# Shaping a minibinder against a SUKH-3 domain protein

The starting design is a 65-residue minibinder that rests its second helix against a SUKH-3 domain containing protein from Massilia, with support from its strands and a loop.

Target sequence: MTYSDQTLAILHDAGWTEERRVPVEALRERLAAAGFVPHPAALAFLTRFEGLGFTHPSSKYEDGKNTCHFDLDRVIGQVDVDDIDDFSASVGTRLCPVGEINRGNSIVAIGEDGRVFSYYSPFIALQTRTVDEAIAHFLSEGKAIATRAYDGNPLSFA

Starting design: MSLRELIRRAKPEIVFNPDGRSFTFYVRIDGKLYVYEGKPRKDMEVTRDFVRNLLEAAIELIKNE

Modelled complex:
Amino acid sequence: MTYSDQTLAILHDAGWTEERRVPVEALRERLAAAGFVPHPAALAFLTRFEGLGFTHPSSKYEDGKNTCHFDLDRVIGQVDVDDIDDFSASVGTRLCPVGEINRGNSIVAIGEDGRVFSYYSPFIALQTRTVDEAIAHFLSEGKAIATRAYDGNPLSFA
Amino acid sequence: MSLRELIRRAKPEIVFNPDGRSFTFYVRIDGKLYVYEGKPRKDMEVTRDFVRNLLEAAIELIKNE
């Protein structure tokens, strides 16, 4: 994975390094204890980024700054397992929550198929088609691929 | 467009439903009224950021249809 200089600077300011790893066994246990399914795509992301918070440039907010974080304890406390199960069924892949974006206004969840979603009820957005794209996408405020309104029915994300 | 101008044009309204478990979001985009039902988060507060995120999501959905 090759990150731009801007992305690397933001990552390093938050304490990230290429060698940084959060033990996968501990991540699996924390997610499972909370009732979530710790599938490989979510764990591959979290072992690199769990516990970090980022401040990054923004065109959304007047002070020019946005934030996101991948602190599992924070996101686990904000997400109902029943909601994740419902969203999983609607998008057609098993979702696992991994963090929050947009100053904590949106939940980020990773699908077992590697797709990365955000949701801010009633809206759900496909952010990237692969998990490897996710962090650079969020730190650059990348545009969602598609946004849908969740109503309990299956949703199509082409 | 500034958040103030977005709010002025879209005239967003958030109404918490009597069931205490959902809210209804009303928004005007290009002269049409759209209505969505959402589930509030545990720490939900109707702030400028909250409204901006709802507006941006609705605009993305409607204008990219």
């Amino acid at each position: 994975m090759t990150y731009s200089d801007q992305t690397l600077a933001i990552l390093h300011d938050a304490g990230w390094t290429e060698e940084r790893r959060v033990p996968v066994e501990a991540l699996r246990e924390r997610l499972a204890a909370a009732g979530f399914v710790p599938h490989p795509a979510a764990l591959a992301f979290l072992t690199r980024f769990e516990g970090l918070g980022f401040t990054h440039p923004s065109s959304k907010y007047e002070d020019g700054k946005n934030t996101c974080h991948f602190d599992l304890d924070r996101v686990i406390g904000q997400v109902d397992v029943d909601d994740i199960d419902d969203f999983s069924a609607s998008v057609g892949t098993r979702l696992c929550p991994v963090g929050e974006i947009n100053r904590g206004n949106s939940i980020v969840a990773i699908g077992e198929d590697g797709r990365v979603f955000s949701y801010y009820s009633p809206f759900i957005a496909l952010q990237t088609r692969t998990v490897d794209e996710a962090i650079a996408h969020f730190l650059s405020e990348g545009k969602a691929i598609a946004t849908r309104a969740y109503d309990g029915n299956p949703l199509s994300f082409a | 467009m500034s958040l103030r101008e977005l709010i002025r044009r879209a005239k967003p309204e958030i109404v918490f439903n009597p069931d205490g478990r959902s809210f209804t979001f009303y928004v005007r985009i290009d002269g049409k009224l759209y209505v969505y039902e959402g589930k509030p988060r545990k720490d939900m507060e109707v702030t400028r950021d909250f409204v901006r995120n709802l507006l941006e999501a609705a605009i993305e959905l409607i204008k990219n249809e």

Along that helix, F50, L54, A57, A58 and L61 cover a patch built around target Y120 and F123. From the binder's loop, K39 and R41 form salt bridges with target D83 and E100, respectively. All structures and outcomes here come from computation, with nothing measured in the laboratory.

## A57N

Problem: Binder A57, in the second helix, lies against target F123. What happens when it becomes a larger, polar asparagine?

Solution: Predicted affinity rises sharply, and this candidate becomes the best design so far. N57 still touches target F123, while binder F25, Y36 and D49 lose contacts. The amide may suit the local surroundings, but the contacts do not explain the gain.

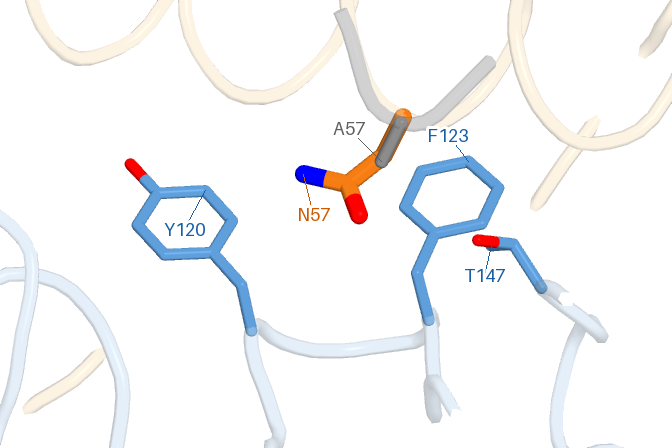
A57N beside target Y120, F123 and T147, with the old side chain gray, the new one orange and target residues blue. The close-ups each come from a single predicted structure, whose polar contacts are dashed; the text counts only contacts that most of the models share.

## A58W+N64Y+E65W

Problem: Binder A58 meets target F123, N64 grazes target K143 from the helix end, and the terminal E65 has no lasting partner. How do three aromatic replacements fare?

Solution: Predicted binding is greatly reduced, and the candidate cannot be placed reliably on the target. Tryptophan may crowd position 58, though no change is tested alone.

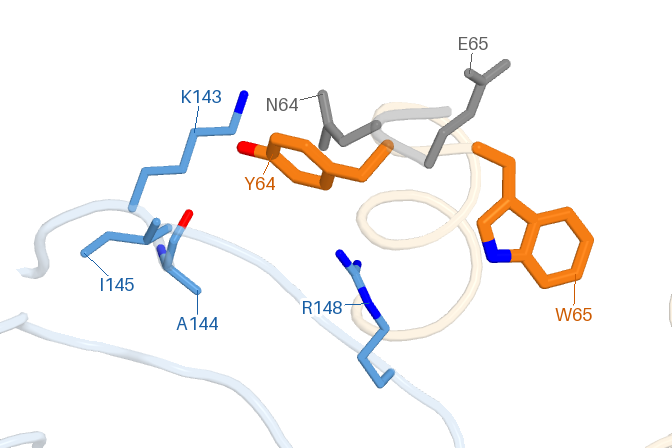
N64Y and E65W overlaid on the earlier pose, near target K143, A144, I145 and R148.

## F23H+N57K+L61W

Problem: Binder F23, in the second strand, brushes target S121. Binder N57 and L61 share target F123, and L61 also reaches target T147, R148 and A149. What follows from changing all three?

Solution: This candidate is expected to be a much weaker binder. Its placement is uncertain, so crowding around target F123 is only a possible cause.

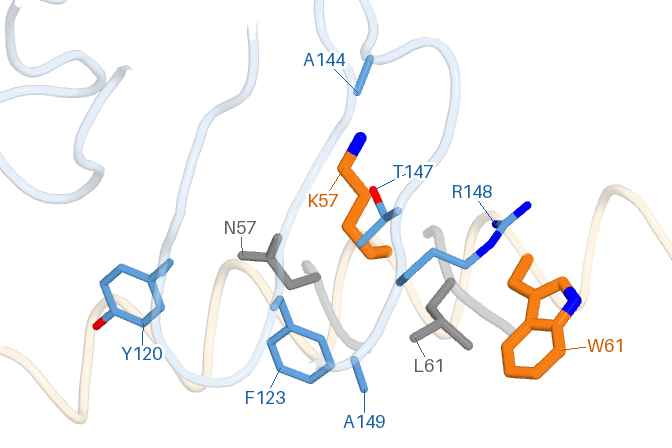
L61W and N57K overlaid on the earlier pose, with target Y120, F123, T147, R148 and A149.

## E56Q

Problem: On the binder's helix, E56 lightly touches target K60. What does a neutral side chain of similar size do?

Solution: Predicted affinity decreases. Q56 rests against target K60, and binder R48 gains a salt bridge to target E62. Losing the negative charge near the lysine probably outweighs these additions.

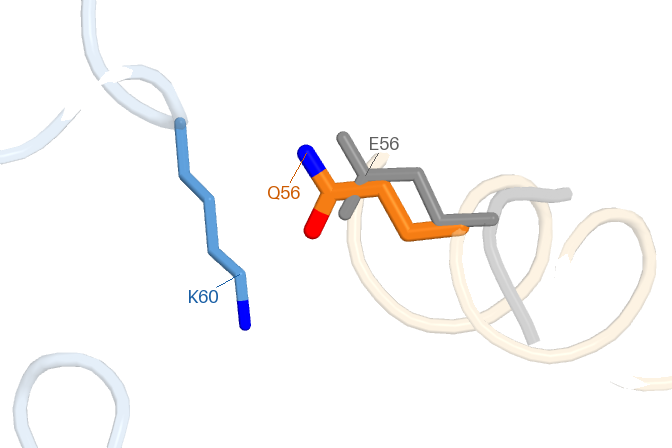
E56Q beside target K60.

## I14L+F50W+R52Y

Problem: Binder I14, in the first strand, makes no regular contact, while helix residues F50 and R52 lean on target Y120 and Y61, respectively. How does this combination compare?

Solution: Predicted binding is reduced. W50 stays against target Y120 and adds a backbone hydrogen bond to it, but neither Y52 nor L14 holds a target contact. Losing the arginine's contact may contribute.

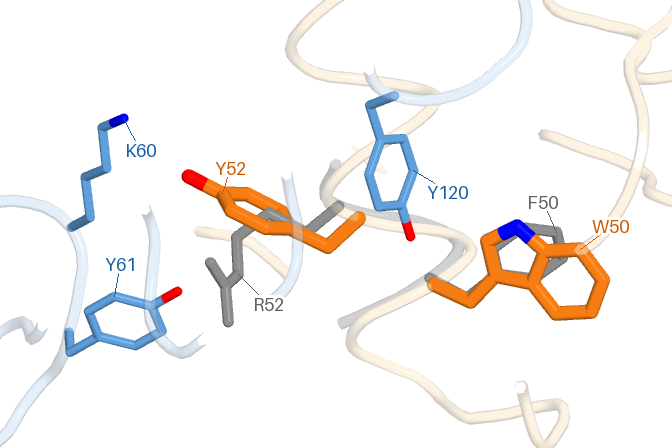
F50W and R52Y with target K60, Y61 and Y120.

## D43S+E60N+N64D

Problem: Binder D43, in the loop, skims target Q78. On the helix, E60 meets target T147 and N64 grazes target K143. What comes of redistributing these negative charges?

Solution: Predicted affinity increases, and all three changes join A57N in the best design so far. D64 forms a salt bridge with target R148 and a hydrogen bond to the backbone of target T147, while binder R41 gains contact with target I107. S43 and N60 touch the target less than their predecessors did. D64 is therefore a plausible contributor, although its effect is not isolated.

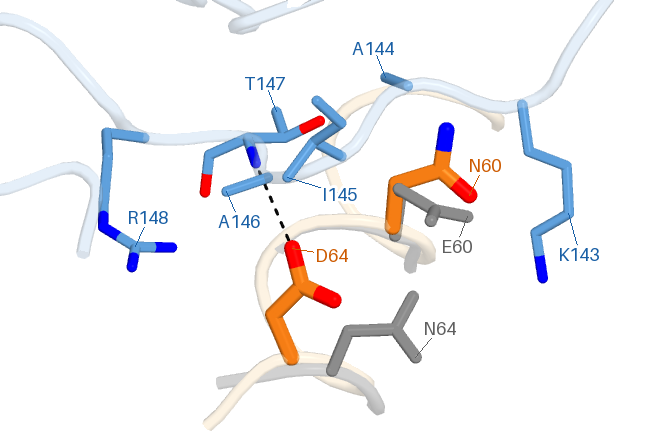
N64D and E60N alongside target residues K143 through R148.

## D49I+N53V+E56W

Problem: Binder helix residues D49 and N53 both touch target N105, with N53 also meeting target Y120. Binder E56 now forms a salt bridge with target K60. How do hydrophobic replacements fare?

Solution: Predicted affinity falls. V53 keeps the same neighbors and W56 lies against target K60 and Y61, but I49 only grazes target Y120. The lost salt bridge is a likely factor, consistent with E56Q.

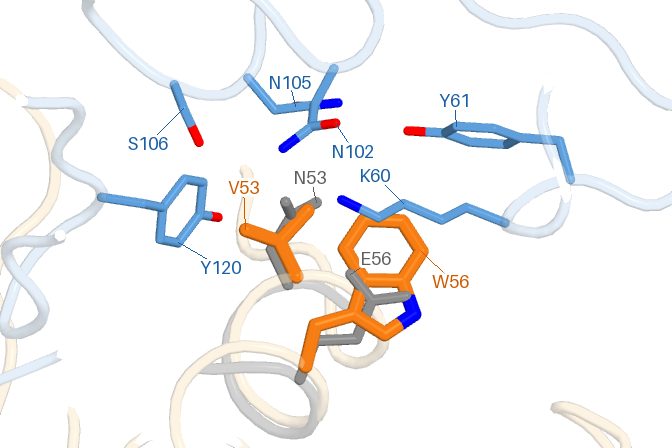
N53V and E56W with target K60, Y61, N105 and Y120.

## F25L

Problem: Binder F25, in the second strand, now has no persistent target contact. What does a smaller leucine do?

Solution: Predicted binding is essentially unchanged, so F25 stays. L25 reaches target F123, but binder K39 loses its salt bridge and binder F50 its contact with target Y120. These shifts may offset each other.

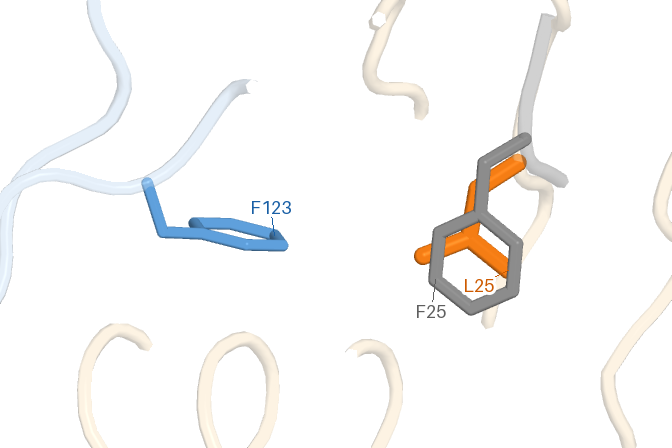
F25L beside target F123.

## F50R+R52D+L61H

Problem: Binder F50 rests on target Y120, R52 on target Y61, and L61 among target F123, T147, R148 and A149. What happens when this helix face becomes more polar?

Solution: A weaker binder is expected. R50 has only a backbone hydrogen bond to target Y120, D52 has no stable partner, and binder D64 loses its salt bridge. H61 keeps leucine's neighbors. Poorer hydrophobic coverage could explain the decline, but the changes cannot be separated.

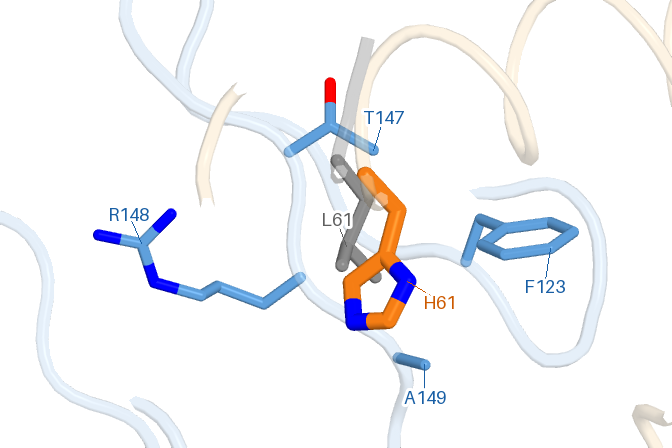
L61H among target F123, T147, R148 and A149.

## L54I+A58E+L61F

Problem: Binder L54, A58 and L61 cluster around target F123, and L54 also touches target Y120. What follows from new branching, a charge and a ring here?

Solution: Predicted affinity drops steeply, and no dependable bound arrangement emerges. Both candidates that enlarge A58 fare badly, suggesting limited room, but each carries other changes.

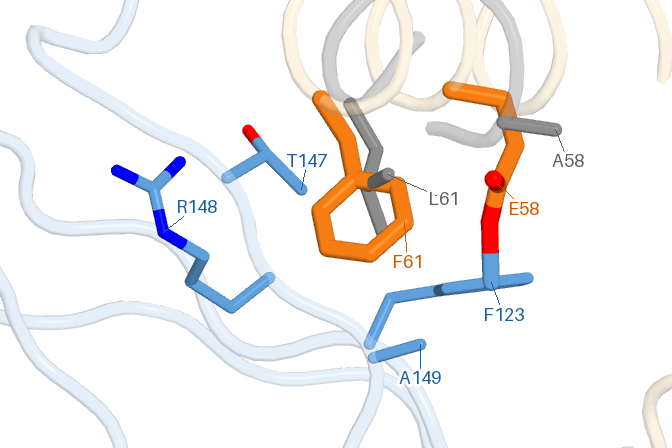
L61F and A58E overlaid on the earlier pose, with target F123, T147, R148 and A149.

## E56R

Problem: Binder E56 pairs with the positive charge of target K60. What does arginine do in its place?

Solution: Predicted binding is strongly reduced. R56 hardly reaches the lysine, and binder R52 loses contact with target Y61. Charge repulsion is the likely cause: neutralizing this position is costly, and reversing its charge appears costlier.

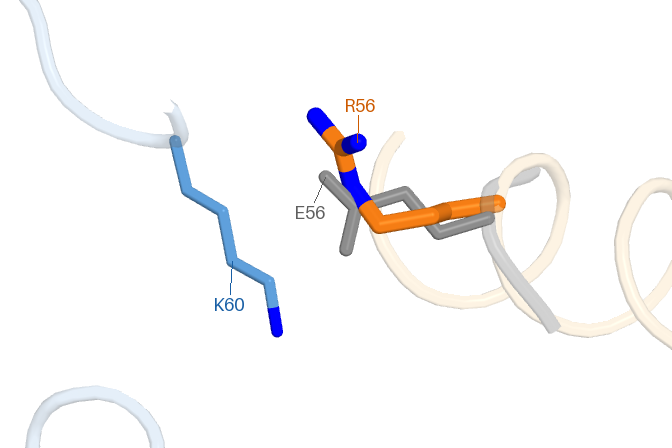
E56R beside target K60.

## K39M+R41E+D64S

Problem: Binder K39, R41 and D64 form salt bridges with target D83, E100 and R148, respectively. R41 also hydrogen bonds to target Q78 and the backbone of target G104 and N105. What happens when all three are replaced?

Solution: Predicted affinity decreases greatly. Those salt bridges vanish, and E41 merely brushes target Y119 and S121. M39 and S64 retain hydrogen bonds to target S121 and T147, respectively. Disrupted charge pairing probably drives the loss, though each change's share is unknown.

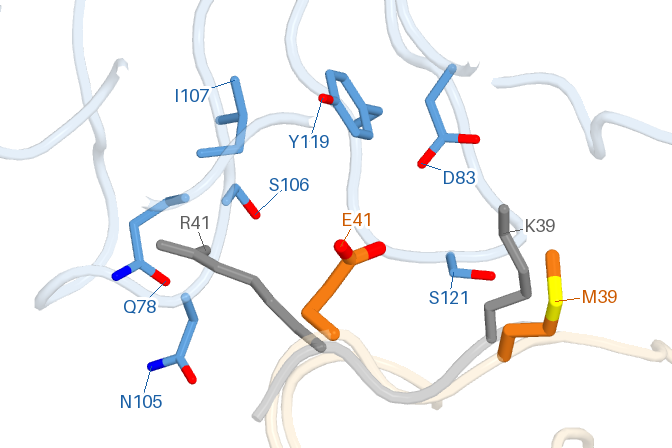
R41E and K39M with target Q78, D83, N105, I107, Y119 and S121.

## Y36F

Problem: From the third strand, binder Y36 contacts target F123 and A149. What does removing its hydroxyl do?

Solution: Predicted affinity holds about level, and Y36 is retained. F36 keeps the same partners, suggesting that the ring does the work. Binder D64 loses its salt bridge, so that pairing may be dispensable here.

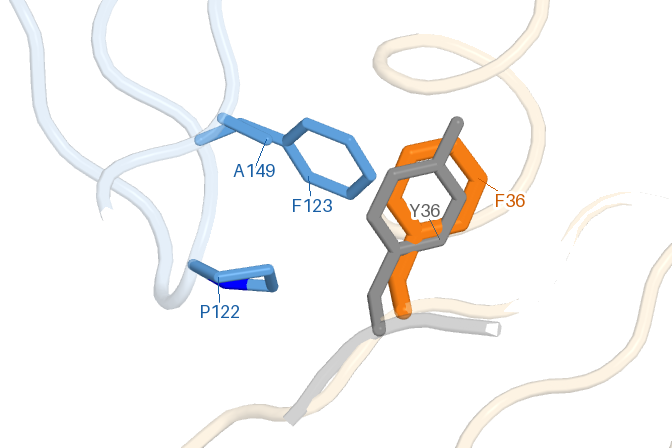
Y36F with target P122, F123 and A149.

## E37K

Problem: Binder E37, also in the third strand, has a glancing contact with target P122. What does reversing its charge do?

Solution: Predicted binding stays much the same, and the change is not kept. K37 is equally peripheral, probably leaving its charge little to act on.

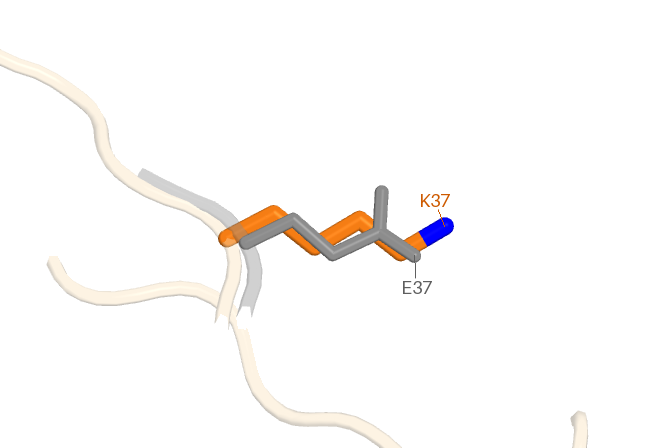
E37K, with no target residue close enough to be drawn.

## L61Y

Problem: Binder L61 sits between target F123 and the target strand bearing T147, R148 and A149. How does tyrosine compare?

Solution: The candidate is expected to bind far more weakly. Y61 touches the same residues, while binder R52 loses its target contact and binder K42 gains a salt bridge to target D80. The contacts alone do not explain the drop, but the ring may shift how the helix sits.

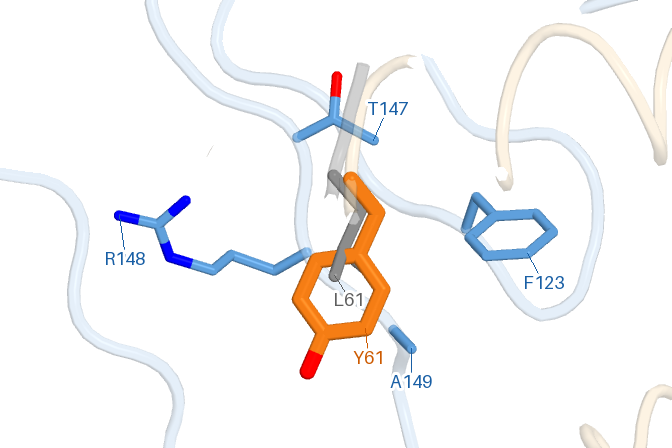
L61Y among target F123, T147, R148 and A149.

## L61F

Problem: What if binder L61, in that same site beside target F123, takes a ring without a hydroxyl?

Solution: Predicted affinity again falls sharply. F61 keeps leucine's partners, and the shifts elsewhere match those of L61Y. This points to the ring's bulk or flat shape, rather than the hydroxyl, as the likely difficulty.

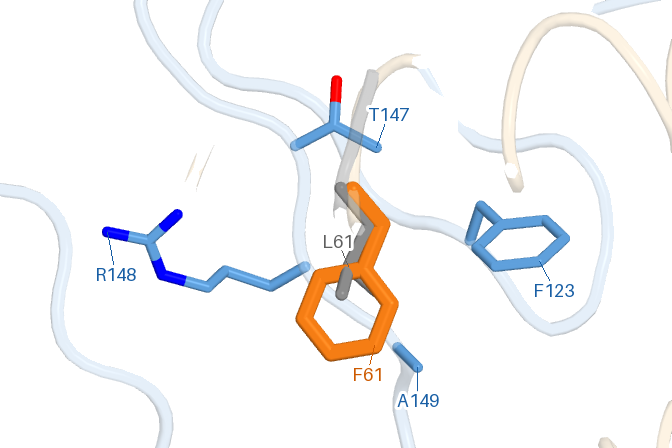
L61F among target F123, T147, R148 and A149.

## N53T

Problem: Binder N53 lies against target N105 and Y120. How does a shorter polar side chain fare?

Solution: There is little change in predicted binding, so N53 remains. T53 keeps target N105 but leaves target Y120, which binder F23 now touches, perhaps compensating.

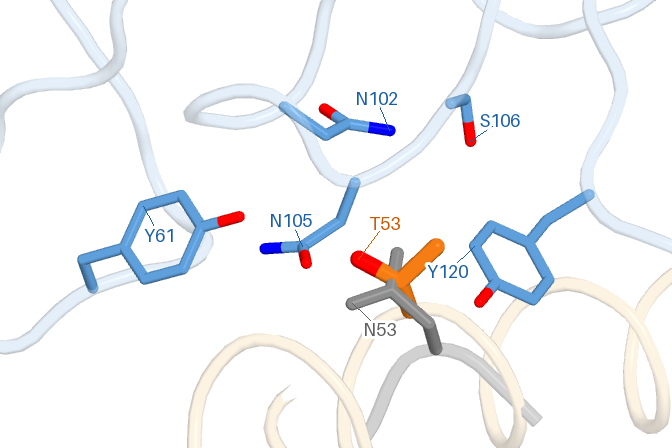
N53T with target Y61, N102, N105, S106 and Y120.

## N57V

Problem: Binder N57 rests against target F123. What does hydrophobic valine do beside that ring?

Solution: Predicted affinity decreases markedly. V57 still meets the ring, but binder D64 loses its bonds to target T147 and R148. Since asparagine outperforms both alanine and valine, its polarity or shape probably matters.

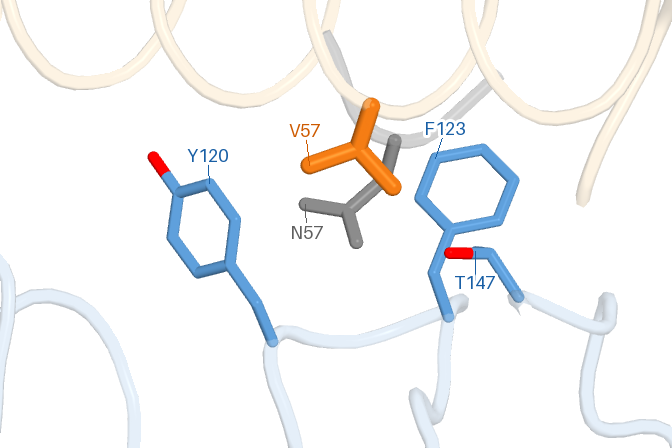
N57V beside target Y120, F123 and T147.

## What this target wants from a binder

The best design overall carries D43S+A57N+E60N+N64D. Its interface is modelled with confidence, and its predicted binding is greatly improved over the start.

Final design: MSLRELIRRAKPEIVFNPDGRSFTFYVRIDGKLYVYEGKPRKSMEVTRDFVRNLLENAINLIKDE

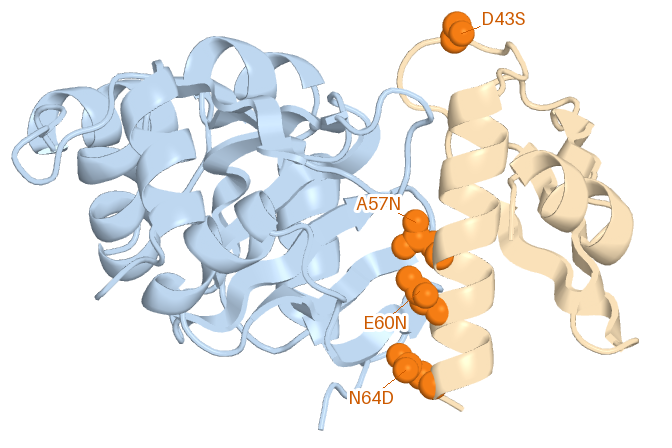
The final complex, with the target pale blue, the binder pale orange and side chains that differ from the start as orange spheres.

The predictions favor a binder helix covering target Y120 and F123, with asparagine at 57 and leucine at 61. Binder F50, L54 and a small A58 complete that surface, and R52 meets target Y61, although these four are tested only in combinations.

Around this core, the predictions favor complementary charges, most clearly binder E56 facing target K60. Combined changes also support positive K39 and R41 facing target D83 and E100, and an aspartate at 64 near target T147 and R148. Binder positions 25, 36, 37 and 53 tolerate the single changes tried.

For predicted affinity, the things to avoid are aromatic rings at 61, alanine or valine at 57, a neutral or positive residue at 56, and probably bulk at 58 or loss of the loop's positive charges.